# Substitutions in a minibinder against an Imm32 family immunity protein

Target, a bacterial Imm32 family immunity protein or a domain of it: MTVTLNLPDYSPETGLSTDWETGFSVSTSGTANCFHLSANKAGLISLATHLMALAQDDVPTGCHIHYDELNSLEDNSIELVIQKTD

Starting binder, 93 residues: NAKNMSVEELREYVSEQIERMKANQISYEEMMRISGVIQSAAEQAKNKAPDDDELIDQAEQLARASIYFLKDGGPGHQYAFSPKVRAHRRKNQ

Modelled complex:
Amino acid sequence: MTVTLNLPDYSPETGLSTDWETGFSVSTSGTANCFHLSANKAGLISLATHLMALAQDDVPTGCHIHYDELNSLEDNSIELVIQKTD
Amino acid sequence: NAKNMSVEELREYVSEQIERMKANQISYEEMMRISGVIQSAAEQAKNKAPDDDELIDQAEQLARASIYFLKDGGPGHQYAFSPKVRAHRRKNQ
Repeated sequence: MTVTLNLPDYSPETGLSTDWETGFSVSTSGTANCFHLSANKAGLISLATHLMALAQDDVPTGCHIHYDELNSLEDNSIELVIQKTD
Repeated sequence: NAKNMSVEELREYVSEQIERMKANQISYEEMMRISGVIQSAAEQAKNKAPDDDELIDQAEQLARASIYFLKDGGPGHQYAFSPKVRAHRRKNQ
């Protein structure tokens, strides 16, 4: 199977795209030894697009996306930060 | 200073700053200057339009995003804004 994702190009003037598919649901939870991310199809597609956007060559090291229960994650979720490193 | 905004002014201000943040159009220095106004807008939205869950949700997202923006300080901070209205806020009305 091949999947094609269309991404806006990153630039310093337009920033990193973090749009969401309609009807998305994402939750996170964890114990000391296990992180669990649950998402419906729209949530999975959205997160995949965010990961690919972050992976673009021109995105600087240290750039990150912050998810929490206020902006996107379901109630009782723990915060999630996905960050590009060297 | 946006100390006392009407509900319509709050709606316009919050929407504008969210779009500016999403498009990376707010510098660290500007955020330092406006973060207090952003926090005030979230409080005013809750007080002046307590039944407007969308405005309250957007204003609260903007307020938290501004805190993270200033705290991280690094390049490329993105807060994953969404139109999602959290159900538990409606329970408080």

The site centers on the target strand G62–Y67 and the loop D68–D75 that follows, with further loop residues including P12, E13, L16, W20 and F24. The binder pairs a short strand with the target strand and lays helix 3 against target H64, H66 and D68–N71. All structures and effects described here are predictions, and none comes from a binding measurement.

Each variant is compared with the baseline, the best design up to that point. Substitutions always refer to the binder.

## I34E

Binder I34, in helix 2, has no stable contact with the target. Glutamate is predicted to be tolerated, and the baseline is unchanged. The new residue also makes no lasting contact, which probably explains why the added charge matters little.

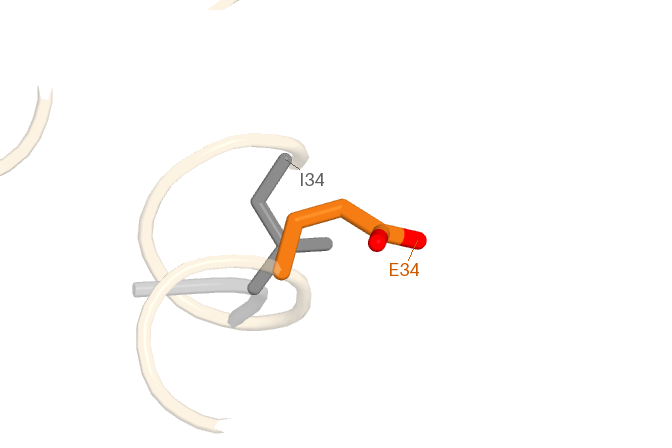
I34E, with no target residue near enough to draw; close-ups show the old side chain in gray, the new in orange and target residues in blue. Throughout, dashed lines are the polar contacts of just the one model drawn; the text goes by what most predictions agree on, which may be fewer bonds.

## Y79Q

Y79, on the binder strand, hydrogen-bonds to target D68 and rests against D68 and N71. With glutamine, the variant is predicted to bind far more weakly and is dropped. No reliable bound arrangement emerges. Glutamine can donate hydrogen bonds, but may lack the necessary reach and flat packing surface.

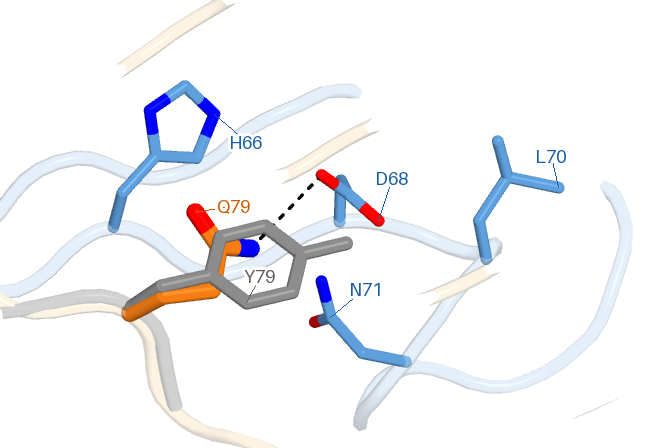
Y79Q with target H66, D68, L70 and N71.

## E60W

In helix 3, binder E60 lies against target L70. Tryptophan is predicted to be tolerated but is not adopted. It touches the same leucine, while binder R86 loses its packing against target E69 and L70. The larger hydrophobic surface apparently brings no net benefit.

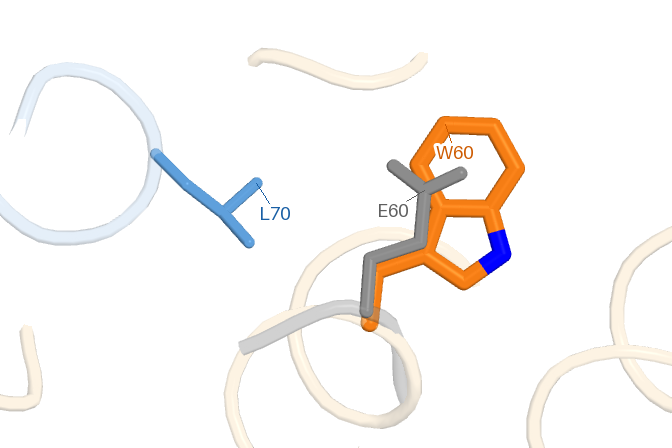
E60W with target L70.

## H77S

Binder strand residue H77 hydrogen-bonds to target H64 and packs against H64 and H66. Serine is predicted to be advantageous, and this variant becomes the baseline. S77 hydrogen-bonds to target H66, as binder D72 now also does. A small hydroxyl side chain may leave more room for polar bonds around the target histidines.

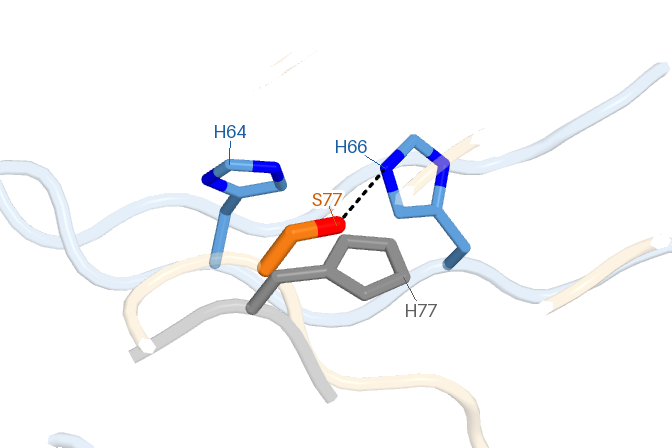
H77S with target H64 and H66.

## K22P

From helix 1, binder K22 only grazes target T14, G15 and D19. Proline is predicted to be damaging and is not kept. It brushes target T14, G15 and L16, while binder N24 loses contact with target G15 and binder R86 loses its salt bridge to target D75. Lacking a backbone NH, proline may distort the helix and the adjoining loop.

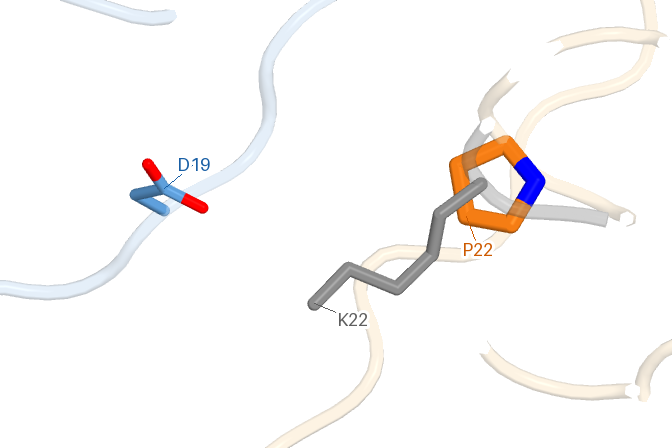
K22P with target D19.

## Q78L

Binder Q78 contacts target L16 and I65, and its backbone pairs with target H64 and H66. Leucine leaves predicted binding about the same, so glutamine stays. L78 preserves these interactions and also reaches target C63. The backbone pairing, available to either residue, probably matters more than side-chain polarity.

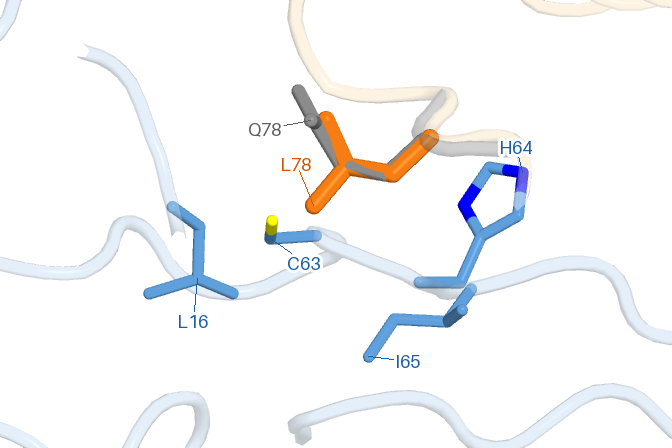
Q78L with target L16, C63, H64 and I65.

## Y79E

The binder's Y79 packs against target D68 and hydrogen-bonds to it. Glutamate is predicted to be severely damaging, and the baseline stands. The complex can no longer be modelled with confidence. Besides removing the ring, the substitution would put a negative charge beside an aspartate, probably causing repulsion.

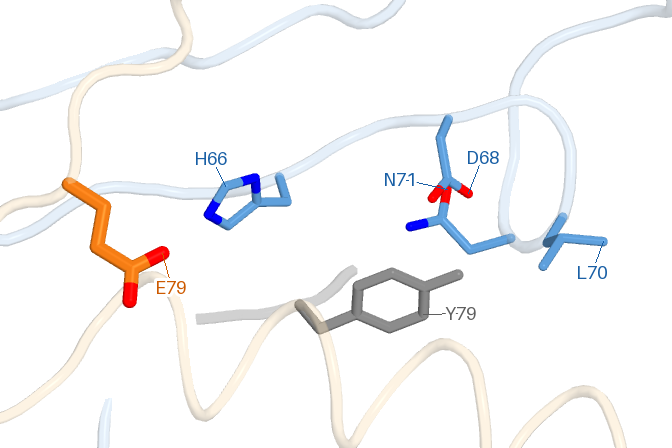
Y79E, laid onto the earlier design's pose, with target H66, D68, L70 and N71.

## D72M

Binder D72, in helix 3, hydrogen-bonds to target H64 and H66 and lies against H64. The methionine variant is predicted to bind more weakly and is set aside. M72 keeps only the packing, and binder S77 switches its hydrogen bond from target H66 to H64. The histidines appear to favor a carboxylate over a nonpolar neighbor.

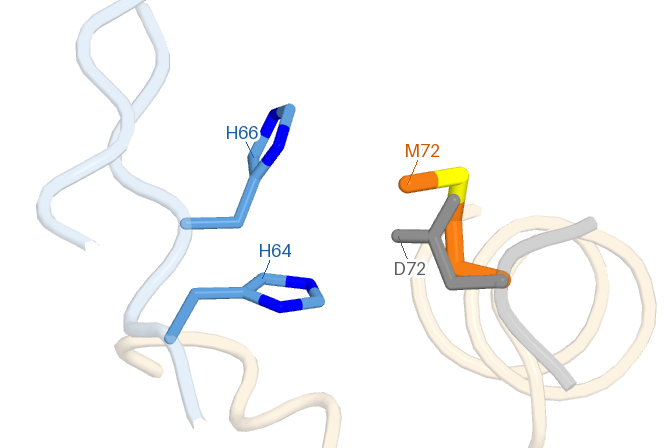
D72M with target H64 and H66.

## D57S

Binder D57 sits in helix 3 without a persistent target contact. The serine variant is predicted to bind more tightly and replaces the baseline. S57 has no lasting contact either, but binder Q61, one turn along, gains a hydrogen bond to the backbone of target L70. The effect seems indirect, perhaps through removing negative charge near an acidic target loop.

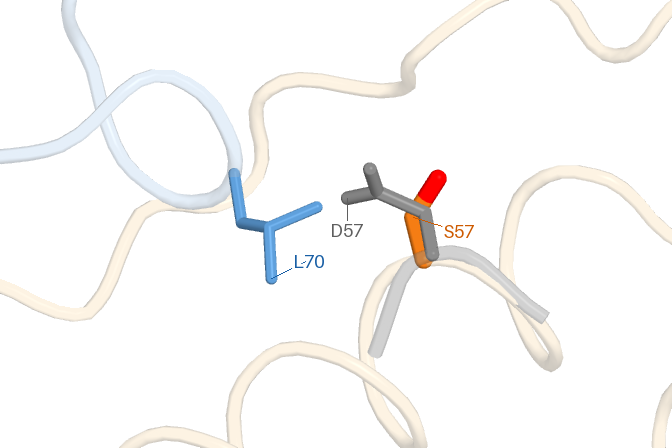
D57S with target L70.

## Y68F

Binder Y68, in helix 3, packs against target H66 and E79 and hydrogen-bonds to E79. Phenylalanine is predicted to be tolerated, without displacing the baseline. The ring still meets target H66, although the contacts with target E79 disappear, as does the salt bridge from binder R64 to target E69. The hydroxyl therefore seems dispensable.

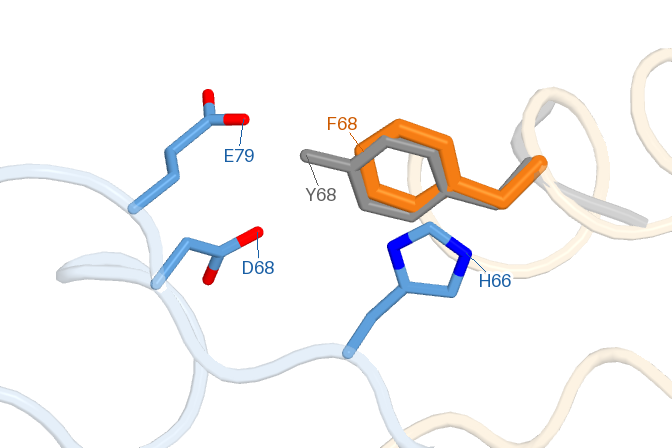
Y68F with target H66, D68 and E79.

## F81I

In the loop after the binder strand, F81 hydrogen-bonds through its backbone to target W20. Much weaker binding is predicted with isoleucine, which is discarded. I81 only skims target T18, W20 and N71, and binder Q25, Q61 and R64 lose polar interactions. Such scattered losses suggest that the ring helps shape the binding surface.

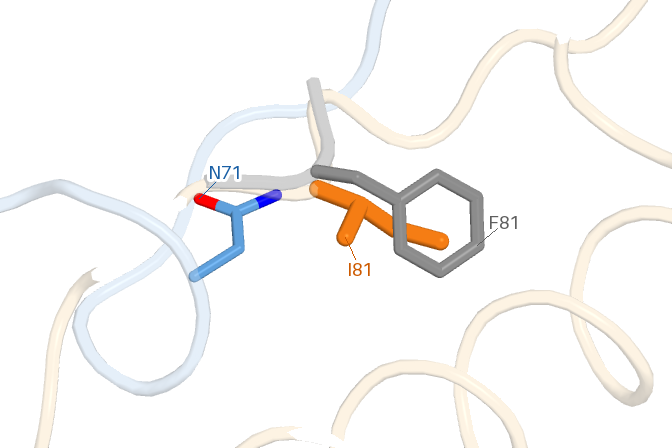
F81I with target N71.

## A80Q

Binder A80, just past the strand, nestles against target W20 and Y67, and its backbone hydrogen-bonds to target W20 and H66. Glutamine is predicted to be highly damaging and is rejected. The binder shifts, Q80 lies against target T18 and I65, and binder N24 and Q25 lose their bonds to target P12 and E13. The space that holds a methyl group is probably too small for glutamine.

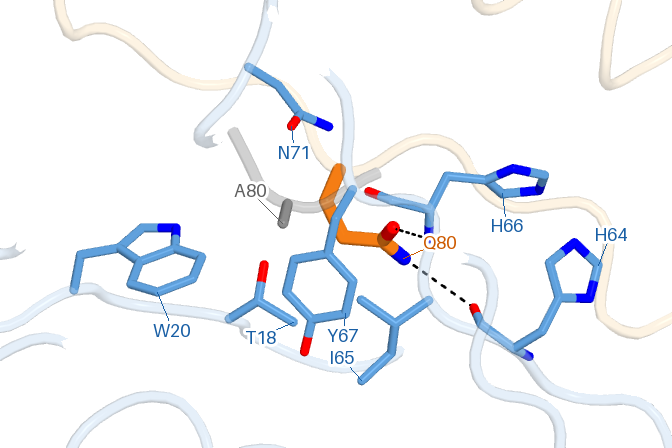
A80Q with target T18, W20, H64, I65, H66, Y67 and N71.

## F81V

The target contact of binder F81 is its backbone hydrogen bond to W20. Valine is predicted to weaken binding sharply, so phenylalanine remains. No dependable binding mode is found. Like isoleucine, valine is β-branched and lacks a ring, and either feature could disturb the loop.

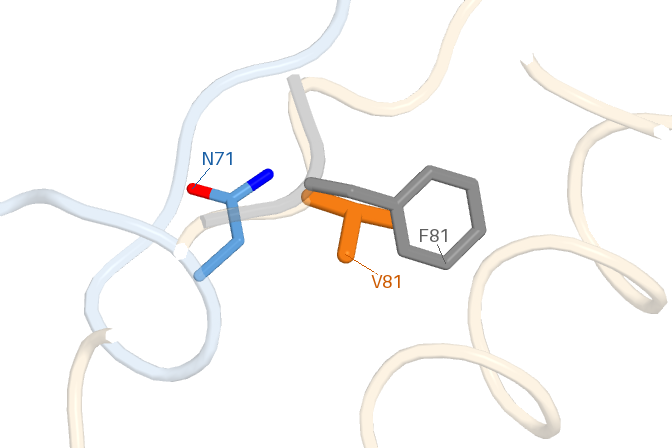
F81V with target N71.

## R64Y

From helix 3, binder R64 forms salt bridges with target D68 and E69 and leans on target L70. The tyrosine variant is predicted to bind much more weakly and is not carried forward. Y64 retains only the leucine contact, and binder Q61 loses its bond to that leucine's backbone. Loss of positive charge at this acidic patch is the likely cause.

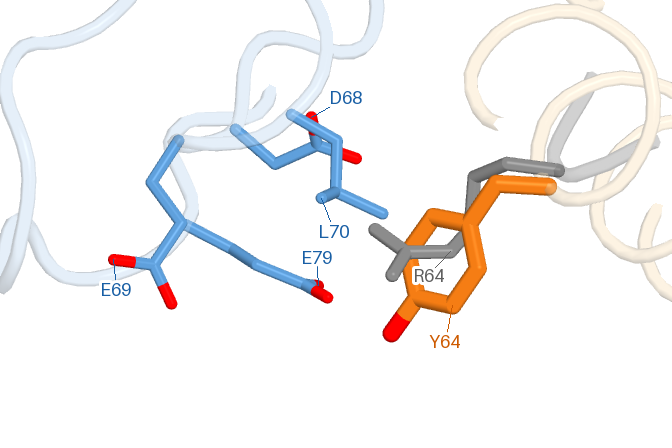
R64Y with target D68, E69, L70 and E79.

## S82W

Binder loop residue S82 lies against target W20 and F24 and hydrogen-bonds to the backbone of target N71. Tryptophan is predicted to be strongly damaging, leaving the baseline in place. The variant has no well-defined placement on the target. The indole is probably too bulky for this space and unable to reproduce the serine's bond.

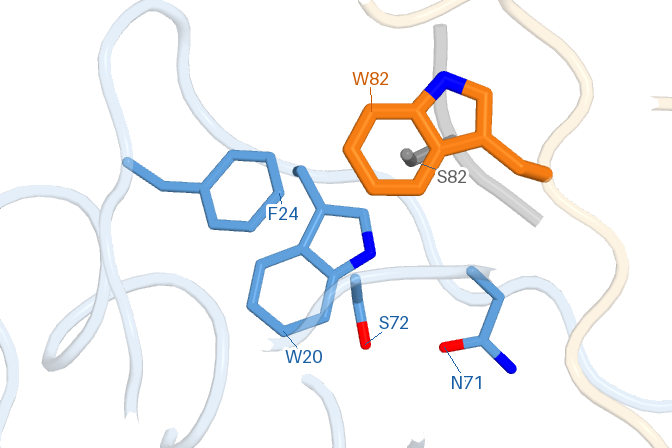
S82W with target W20, F24, N71 and S72.

## Y79L

Binder Y79 rests on target D68 and N71, with a hydrogen bond to D68. With leucine, predicted binding falls steeply, and tyrosine is retained. Again no trustworthy complex results. Neither hydrophobic, polar nor acidic replacements have served, suggesting that the site needs tyrosine's ring, its hydroxyl or both.

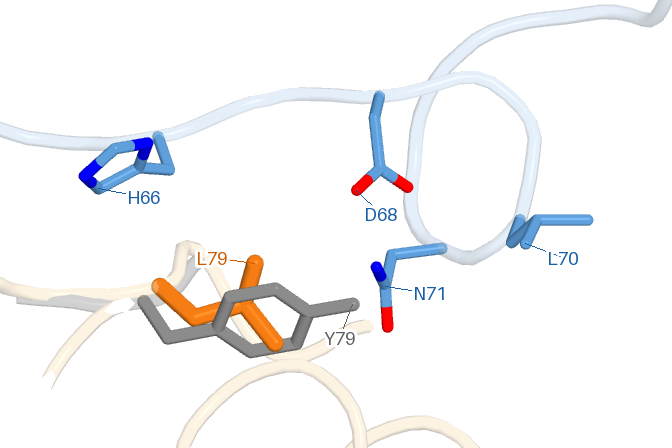
Y79L with target H66, D68, L70 and N71.

## E60Q

In the current baseline, binder E60 makes only marginal contact with target L70. Glutamine is predicted to be very damaging and is not adopted. Q60 has no stable target contact, and the binder moves, bringing its I18, M21 and K22 against target L70 and breaking the bonds to target P12 and E13. Local contacts do not explain this, especially as uncharged tryptophan is tolerated in an earlier baseline.

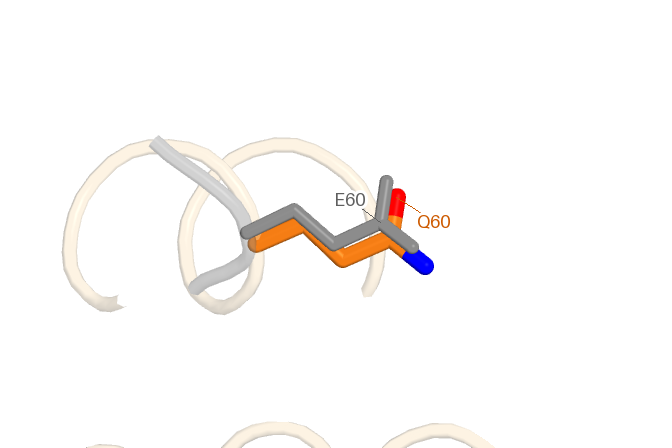
E60Q, with the old binder laid onto the new pose and no target residue near enough to draw.

## F81W

Binder F81 meets target W20 through a backbone hydrogen bond. The tryptophan variant is predicted to bind more weakly and is dropped, though the penalty is smaller than with isoleucine or valine. W81 keeps the bond, but neighboring binder A80 loses its own to target W20. An aromatic ring seems to suit this loop, with phenylalanine the better fit.

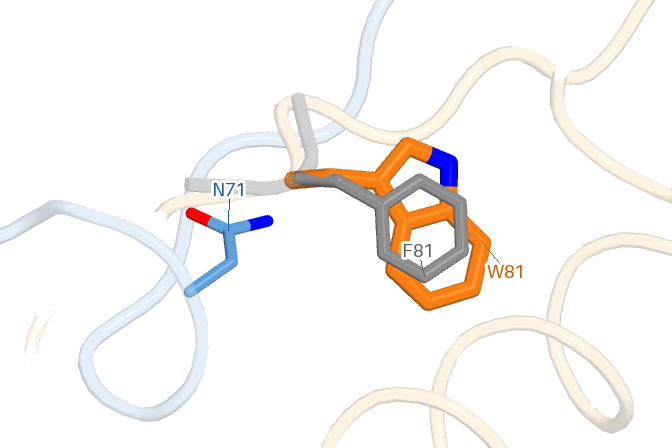
F81W with target N71.

## R86M

Binder loop residue R86 hydrogen-bonds to the backbone of target E69 and L73 and packs against E69. Methionine is predicted to be advantageous and joins the baseline. M86 lies along target S72, L73 and E74. Its flexible, nonpolar side chain may fit this stretch well enough to outweigh the lost hydrogen bonds.

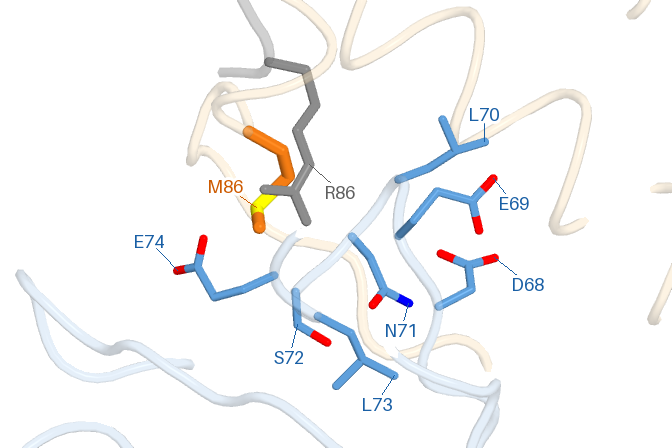
R86M with target D68, E69, L70, N71, S72, L73 and E74.

## Final design

The best design, H77S + D57S + R86M, is predicted to bind far more tightly than the starting binder, with a confidently modelled interface.

Final sequence: NAKNMSVEELREYVSEQIERMKANQISYEEMMRISGVIQSAAEQAKNKAPDDDELISQAEQLARASIYFLKDGGPGSQYAFSPKVMAHRRKNQ

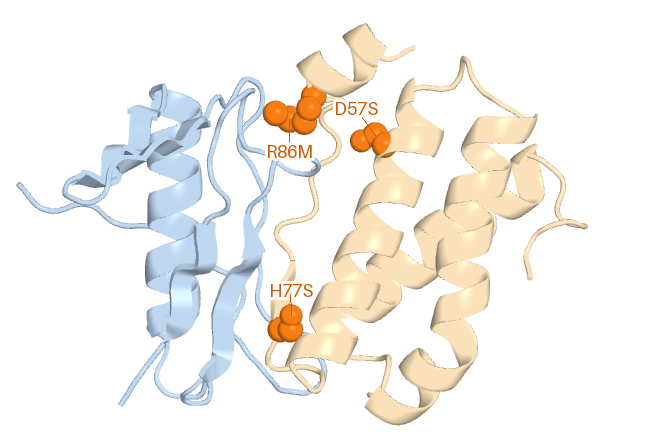
The final complex, with the target pale blue, the binder pale orange and the side chains that differ from the start as orange spheres.

## What the target favors

The predictions favor a binder whose backbone, at positions 76, 78 and 80, pairs with target H64 and H66. Around this core, they favor tyrosine at binder 79 against target D68 and N71, and arginine at 64 against target D68 and E69. Binder 80 and 82 appear to need small side chains beside target W20, with phenylalanine between them at 81.

The target histidines suit aspartate at binder 72 and serine at 77. Methionine is preferred to arginine at binder 86, along target S72–E74, and serine to aspartate at 57, despite its lack of direct contact. Binder 34, 68 and 78 each accept the replacement tried.

The predictions argue against replacing binder Y79, removing the charge of R64 or D72, enlarging A80 or S82, and placing β-branched residues at 81 or proline at 22. Binder 60 calls for caution, since it accepts tryptophan but not glutamine.